Client: The site on my target, an archaeal thioredoxin-dependent peroxiredoxin, features a proline at the start of a helix. I have a 94-residue minibinder designed against it.

The target is: MGDGASIGVGSPAPDFTAESTQGRIRLSNYKGKSVVLYFYVKDMTPGCTVQSIGIKDSMERIRALGAEVIGISSDDLESHKRFAAKYGLNFPLVSDADNSISKAYGVFNEEKGRARRVTFIIDRDGVIRHIMNRVDVKSHADDVIDMLKKLQ

The starting binder is: GKKDLKAAAVLMDEIMKLLDYGIKKAKTLSPDEKEKLVQAIFDLSVQYFVAAGPSKAYADKEKKFNKKMADFEKIDLPEDMIKNLNELKKILQQ

A model of the two together, with the target as the first chain:
């Protein structure tokens, strides 16, 4: 990457402070825990819904591995609140309405004006340990759990 | 994984019944009734994919689902509903 903000395995995860369905959050406050940061395209669409429910149903297992989950899309906070309420999503959904976070993570799709479906696994020190660029929404939660186990 | 194959079977049977209903009643369903039917098919299909996960136990039924979904999409649905149903079918290709 040409601007000194290269994003890859071994890089510090870019910090952010953002509004979410669970209040204002700052990524660096999660140090001490692993973070599963998943970018998705749009609230309420079929693939994103399957992915998010899969994560919700797996939250006990993910937390048992010392991790927390943050979902991010460019939808506004009210859309996120409706999405979370409808499907009982029990982790924060971050509103990246200006796309600054997806751009910092190198996952913004300029053509669509939204993030690509990419998941980052960030370790307890805030370092990116794994990047899932090709997500199967039906197995995403299991794939995350398998990777969290591997990184232990 | 999170698999509940008994729940997945029940969900697929219900989805197939709703698709059959929509195909048979296409000319008598109002726009609002079509929207509710599409939403019900969407919700059950999402639950099916979560319950079945990446399991191949229902591959034959999933092929039948795709064929019946193609017929269902011909029932004079708004373009945005067809787009959502097509996104739903793409999940099977993952």
């Amino acid at each position: 990457m040409g601007d000194g903000a290269s994003i890859g395995v071994g890089s510090p995860a870019p910090d952010f402070t953002a509004e979410s369905t669970q209040g204002r959050i700052r990524l660096s406050n999660y140090k001490g825990k692993s973070v599963v940061l998943y970018f998705y395209v749009k609230d309420m669409t079929p693939g994103c819904t399957v992915q998010s429910i899969g994560i919700k149903d797996s939250m006990e297992r993910i937390r048992a591995l010392g991790a927390e989950v943050i979902g991010i899309s460019s939808d506004d906070l009210e859309s996120h609140k409706r999405f979370a309420a409808k499907y009982g999503l029990n982790f924060p959904l971050v509103s990246d309405a200006d796309n600054s976070i997806s751009k910092a993570y190198g996952v913004f799709n300029e053509e669509k004006g939204r993030a690509r479906r990419v998941t980052f696994i960030i370790d307890r020190d805030g370092v990116i340990r794994h990047i899932m660029n090709r997500v199967d929404v039906k197995s995403h939660a299991d794939d995350v759990i398998d990777m969290l186990k591997k990184l232990q | 994984g999170k698999k509940d194959l008994k729940a997945a079977a029940v969900l697929m049977d219900e989805i197939m019944k709703l698709l059959d209903y929509g195909i048979k009643k296409a000319k008598t369903l109002s726009p609002d009734e079509k929207e509710k039917l599409v939403q019900a098919i969407f919700d059950l299909s999402v639950q099916y994919f979560v319950a079945a996960g990446p399991s191949k136990a229902y591959a034959d039924k999933e092929k039948k689902f795709n064929k019946k979904m193609a017929d269902f999409e011909k029932i004079d649905l708004p373009e945005d509903m067809i787009k959502n149903l097509n996104e739903l079918k793409k999940i099977l290709q993952q």

How do they meet?

Consultant: Every structure and outcome here is a computed prediction of the interface, with no laboratory measurement behind it. That proline, target P46, is surrounded by binder F42 from helix 2 and E87, L88 and I91 from helix 4. Binder V46, F49 and V50 cover target V50, while binder D43 forms a salt bridge with target K86. Each mutant is built on and compared with the incumbent, the best design so far.

Client: What does V46S/L92Q do to the binder?

Consultant: It is predicted to be deleterious. Binder V46 rests against target T49 and V50, which serine only grazes. Q92 gains a backbone hydrogen bond to target K138, and binder D43 bonds to target Y87. Lost nonpolar contact may outweigh those gains, though the two mutations cannot be separated.

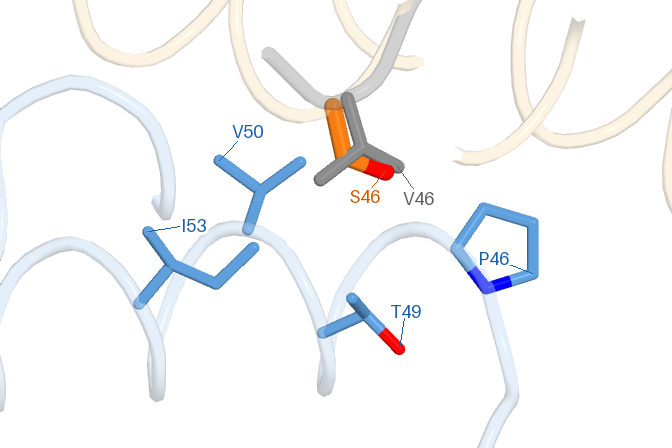
Binder V46S near target P46, T49, V50 and I53, with the old side chain gray, the new one orange and target residues blue. Throughout, dashed lines are the polar contacts of just the one model drawn; some don't hold up in repeat predictions, and the text doesn't count them.

Client: What about F42P/P54Y/I91S?

Consultant: The predicted effect is strongly negative, and the binder has no reliable placement. In the incumbent, F42 covers target T45 and P46, P54 meets target S139, and I91 spans target P46, G47, V137 and K138. Removing two large hydrophobic groups around the target's proline is a plausible cause, but any of the three mutations could contribute.

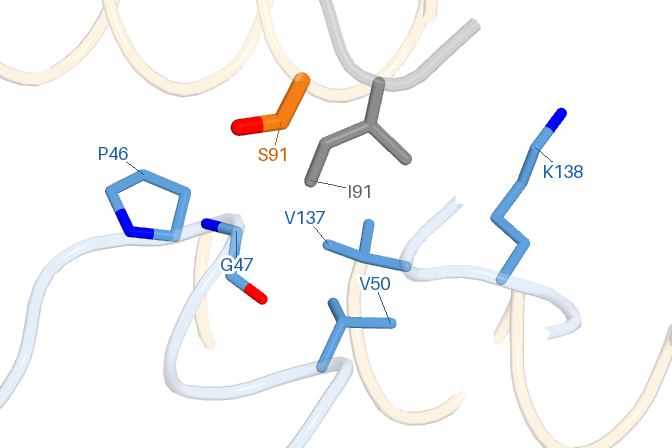
Binder I91S, laid onto the earlier design's pose, near target P46, G47, V137 and K138.

Client: And P54D/L88V?

Consultant: That pair is predicted to be deleterious. Binder P54 lies against target S139, whereas aspartate only brushes K138 and S139. Binder V88 still meets target P46, with a shorter side chain than leucine. Either change might loosen the fit.

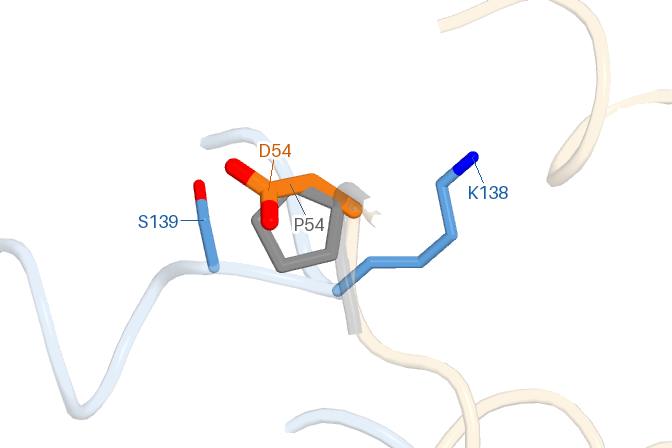
Binder P54D beside target K138 and S139.

Client: How does V46P/L88F fare?

Consultant: It is predicted to be strongly deleterious. The contacts of binder V46 with target T49 and V50, and of binder L88 with target P46, give way to an uncertain arrangement. Proline lacks the backbone hydrogen a helix needs and may distort helix 2, while phenylalanine may crowd the target's proline.

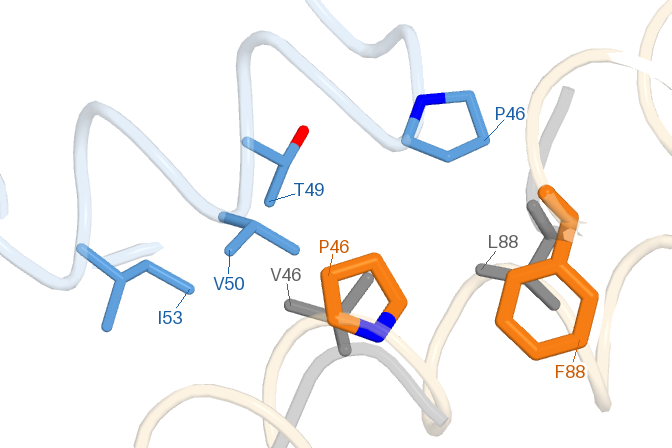
Binder V46P/L88F near target P46, T49, V50 and I53.

Client: What happens with F49Y/L88A?

Consultant: The predicted effect is large and negative, with no dependable docking. Binder F49 lies against target V50 and K138, and tyrosine adds a hydroxyl that may lack a partner there. Alanine also removes most of the side chain that binder L88 sets against target P46. Both explanations are inferences.

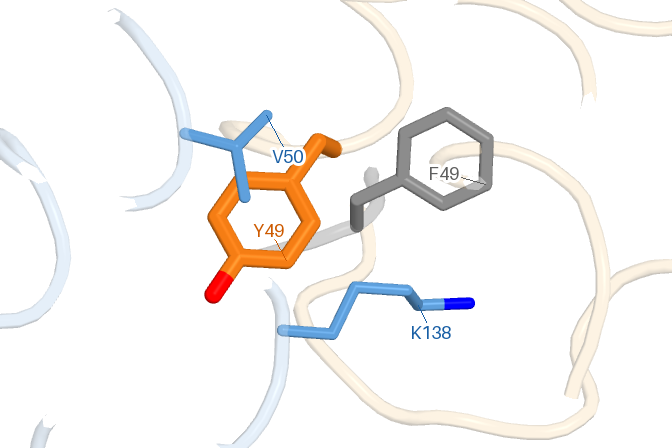
Binder F49Y beside target V50 and K138.

Client: And V46Y/I91M?

Consultant: This mutant is predicted to be strongly deleterious too, and its position on the target is unresolved. Tyrosine may be too large for the space binder V46 fills by target T49 and V50. Methionine stays hydrophobic but lacks the branched shape that I91 fits between target P46 and V137.

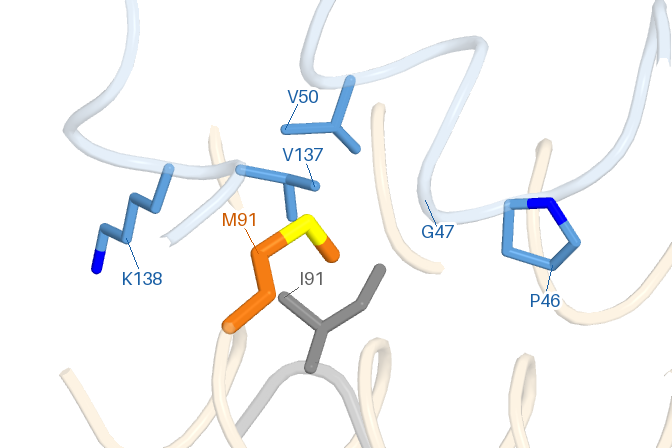
Binder I91M near target P46, G47, V137 and K138.

Client: What do you make of I91L/L92F?

Consultant: It is predicted to be neutral, so the incumbent stays. Binder L91 keeps target P46 and G47 and gains a backbone hydrogen bond to K138, but gives up the packing against V137 and K138. F92 loses leucine's faint touch on target K138, and binder Q94 leaves target D136. The gains and losses may cancel.

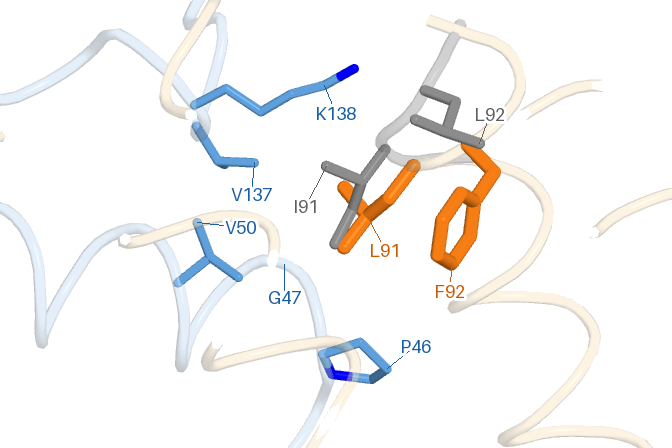
Binder I91L/L92F near target P46, G47, V137 and K138.

Client: How about D43I/N84D/E87K?

Consultant: The predicted effect is negative. Binder I43 cannot make aspartate's salt bridge to target K86 and has no lasting contact. Binder position 84 still skims target P46, and K87 leans on it as glutamate does. The lost bridge is the clearest suspect, although the charge changes on helix 4 could matter.

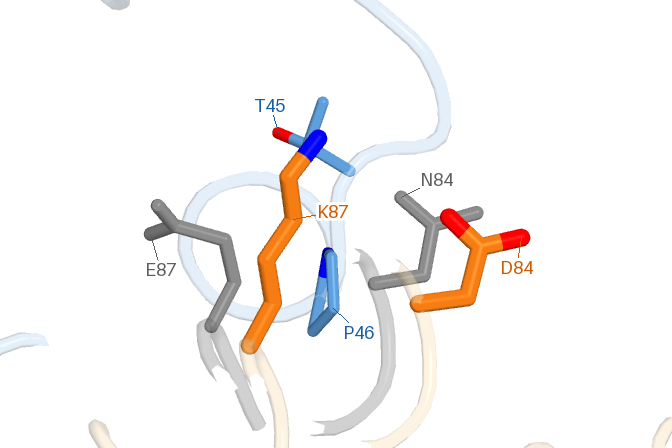
Binder E87K/N84D beside target T45 and P46.

Client: What comes of A40E/D43E/V46Q?

Consultant: The combination is predicted to be deleterious. Binder E43 keeps the bridge to target K86 and adds packing and a hydrogen bond with target Y87. Q46 retains target T49 and V50 and also bonds to Y87, while binder position 40 stays out of contact. The contacts do not explain the decline, though burying a polar side chain at 46 may carry a cost.

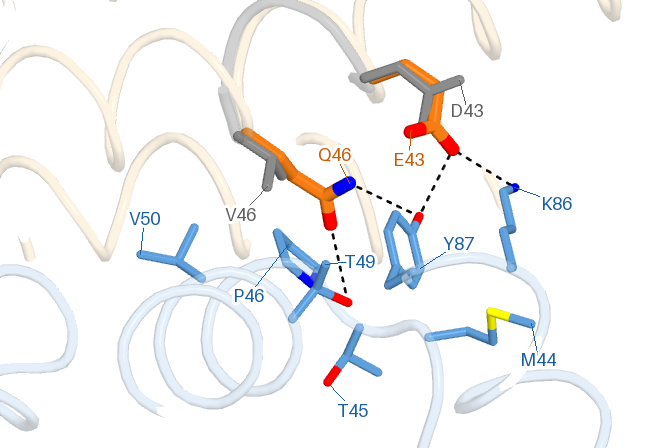
Binder V46Q/D43E near target T49, V50, K86 and Y87.

Client: What does L92V do alone?

Consultant: It is predicted to be beneficial and becomes the incumbent. Binder V92, like leucine, only brushes target K138, but neighboring I91 gains a backbone hydrogen bond to that residue. The smaller side chain may help the end of helix 4 settle. A similar bond appears in the neutral I91L/L92F, so it does not guarantee a gain.

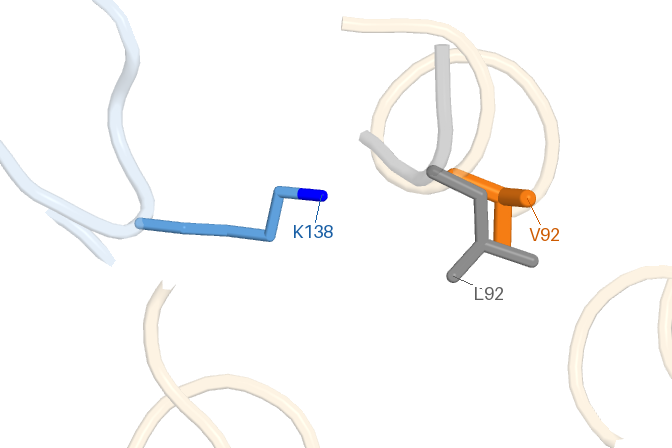
Binder L92V beside target K138.

Client: And Q47H/F49L/P54K?

Consultant: The predicted effect is positive, and all three join L92V in the incumbent. Binder H47 reaches target I53, where glutamine has no stable contact. L49 keeps target V50 but loses K138 in this model. K54 retains target S139 and adds a salt bridge to D136.

Elsewhere, binder D43 bonds to target Y87, V46 reaches target I53, and E87 bonds to the backbone of target G47. Binder I91 loses G47, and Q94 lets go of target D136 and V137. The new charge pair and fuller coverage of I53 plausibly help, but no single mutation can take the credit.

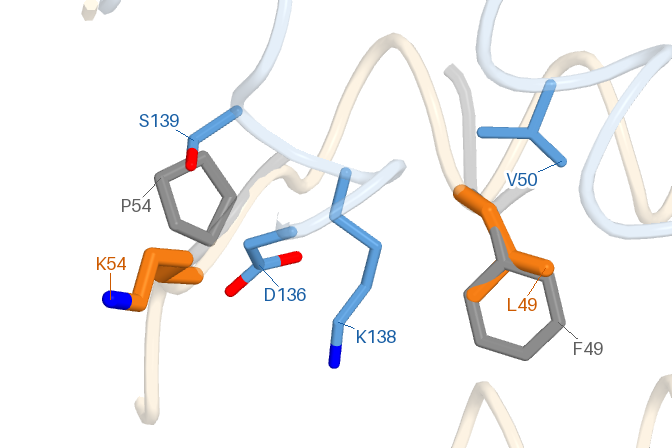
Binder P54K/F49L near target V50, D136, K138 and S139.

Client: What about Y58F/N84D?

Consultant: This pair is predicted to be beneficial, and both are carried forward. Binder position 58 has no persistent target contact before or after, and D84 sits against target P46 as the incumbent's asparagine does. The contacts leave the gain unexplained. N84D also occurs in the deleterious D43I/N84D/E87K, so its own contribution is unknown.

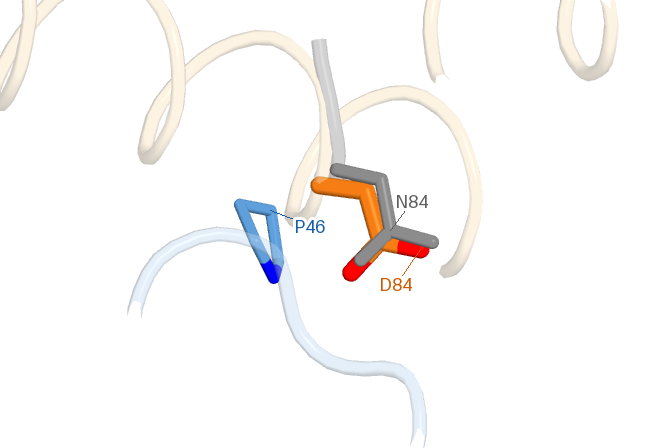
Binder N84D beside target P46.

Client: How does L49R fare?

Consultant: It is predicted to be strongly deleterious. In the current incumbent's model, binder L49 meets both target V50 and K138, and arginine does too. However, binder V46 loses target I53, D84 loses target P46, and E87 loses its bond to target G47, although I91 regains contact with G47. A long, positive side chain between a valine and a lysine probably suits neither and shifts the fit.

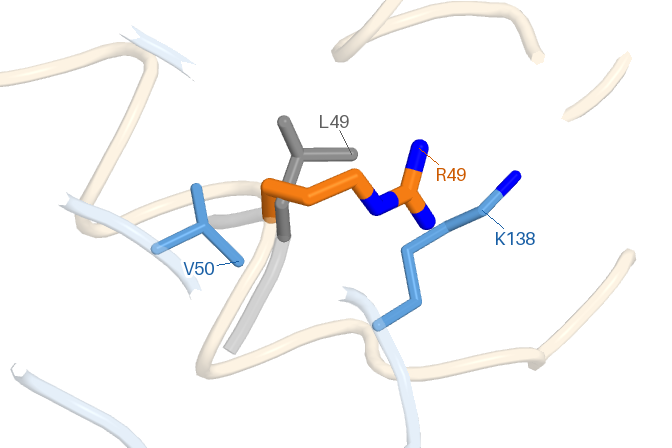
Binder L49R beside target V50 and K138.

Client: And F42P on its own?

Consultant: Its predicted effect is negative. The ring of binder F42 covers target T45 and P46, whereas proline holds no contact. Binder V46 moves from target I53 toward target P46, and binder G1 gains a backbone hydrogen bond to target D142. Apparently these do not replace the ring, though proline may also disturb the helix.

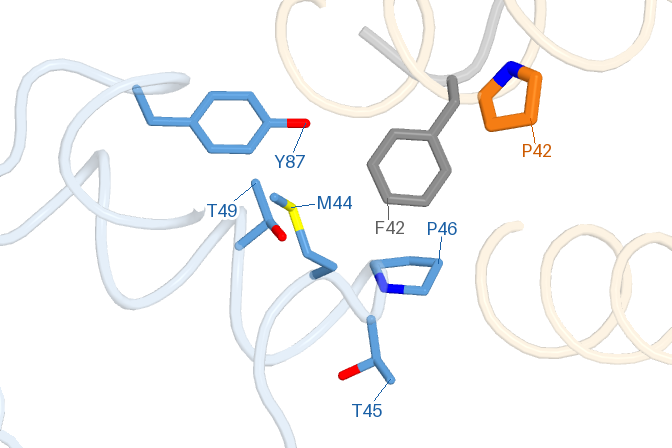
Binder F42P near target M44, T45, P46, T49 and Y87.

Client: What happens with L49E/K54S?

Consultant: The mutant is predicted to be strongly deleterious. Binder E49 keeps target V50 and forms a salt bridge with K138. Binder S54 loses lysine's bridge to target D136 and its contact with S139, only skimming D136. That loss may be responsible, but together with L49R the result also suggests that either charge is unwelcome beside target V50.

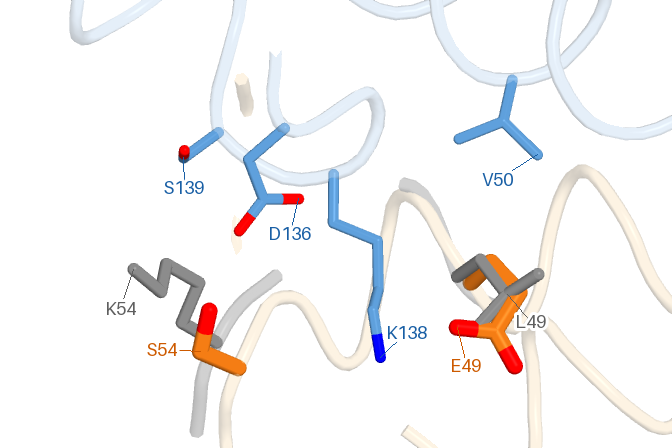
Binder L49E/K54S near target V50, D136, K138 and S139.

Client: And K3L/L88Y?

Consultant: The predicted effect is strongly negative. Binder position 3 stays clear of the target either way. Y88 still meets target P46, but binder F42 loses both T45 and P46. The larger ring may displace F42, although an indirect effect of K3L cannot be excluded.

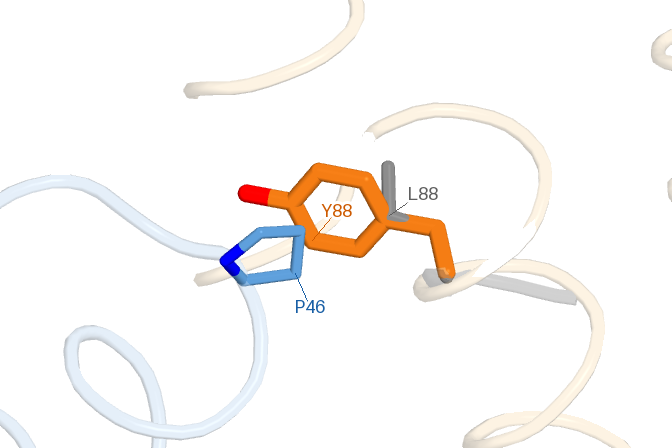
Binder L88Y beside target P46.

Client: Which design comes out best?

Consultant: The one carrying Q47H/F49L/P54K/Y58F/N84D/L92V. It is predicted to be far better than the start, with a confidently modelled interface.

Its sequence is: GKKDLKAAAVLMDEIMKLLDYGIKKAKTLSPDEKEKLVQAIFDLSVHYLVAAGKSKAFADKEKKFNKKMADFEKIDLPEDMIKDLNELKKIVQQ

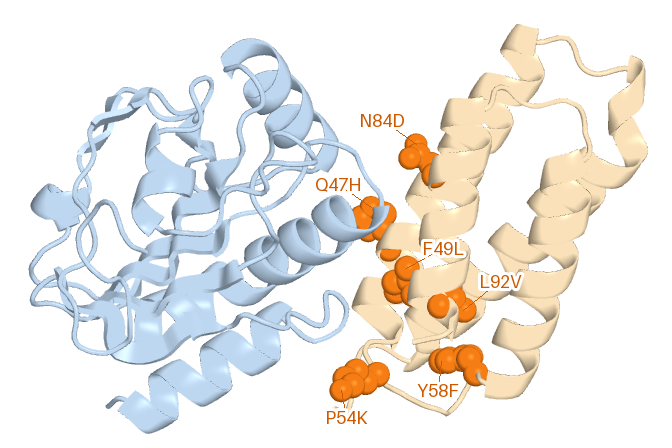
The final complex, with the target pale blue, the binder pale orange and side chains that differ from the start as orange spheres.

Client: So what does this target want from a binder?

Consultant: The predictions favor a close hydrophobic fit around target P46: binder F42, L88 and a branched residue such as I91, with D84 and E87 alongside. Along target T49, V50 and I53, they favor compact nonpolar side chains at binder 46, 49 and 50, with H47 reaching I53. At the edges, they favor an acid at binder 43 for target K86 and a lysine at 54 for target D136. Valine is preferred to leucine at binder 92.

They disfavor proline in helix 2 and charge at binder 49. Every mutant that replaces binder V46 or L88 also fares worse, though always with other mutations present. An added hydrogen bond or salt bridge is not enough by itself to justify disturbing that nonpolar center.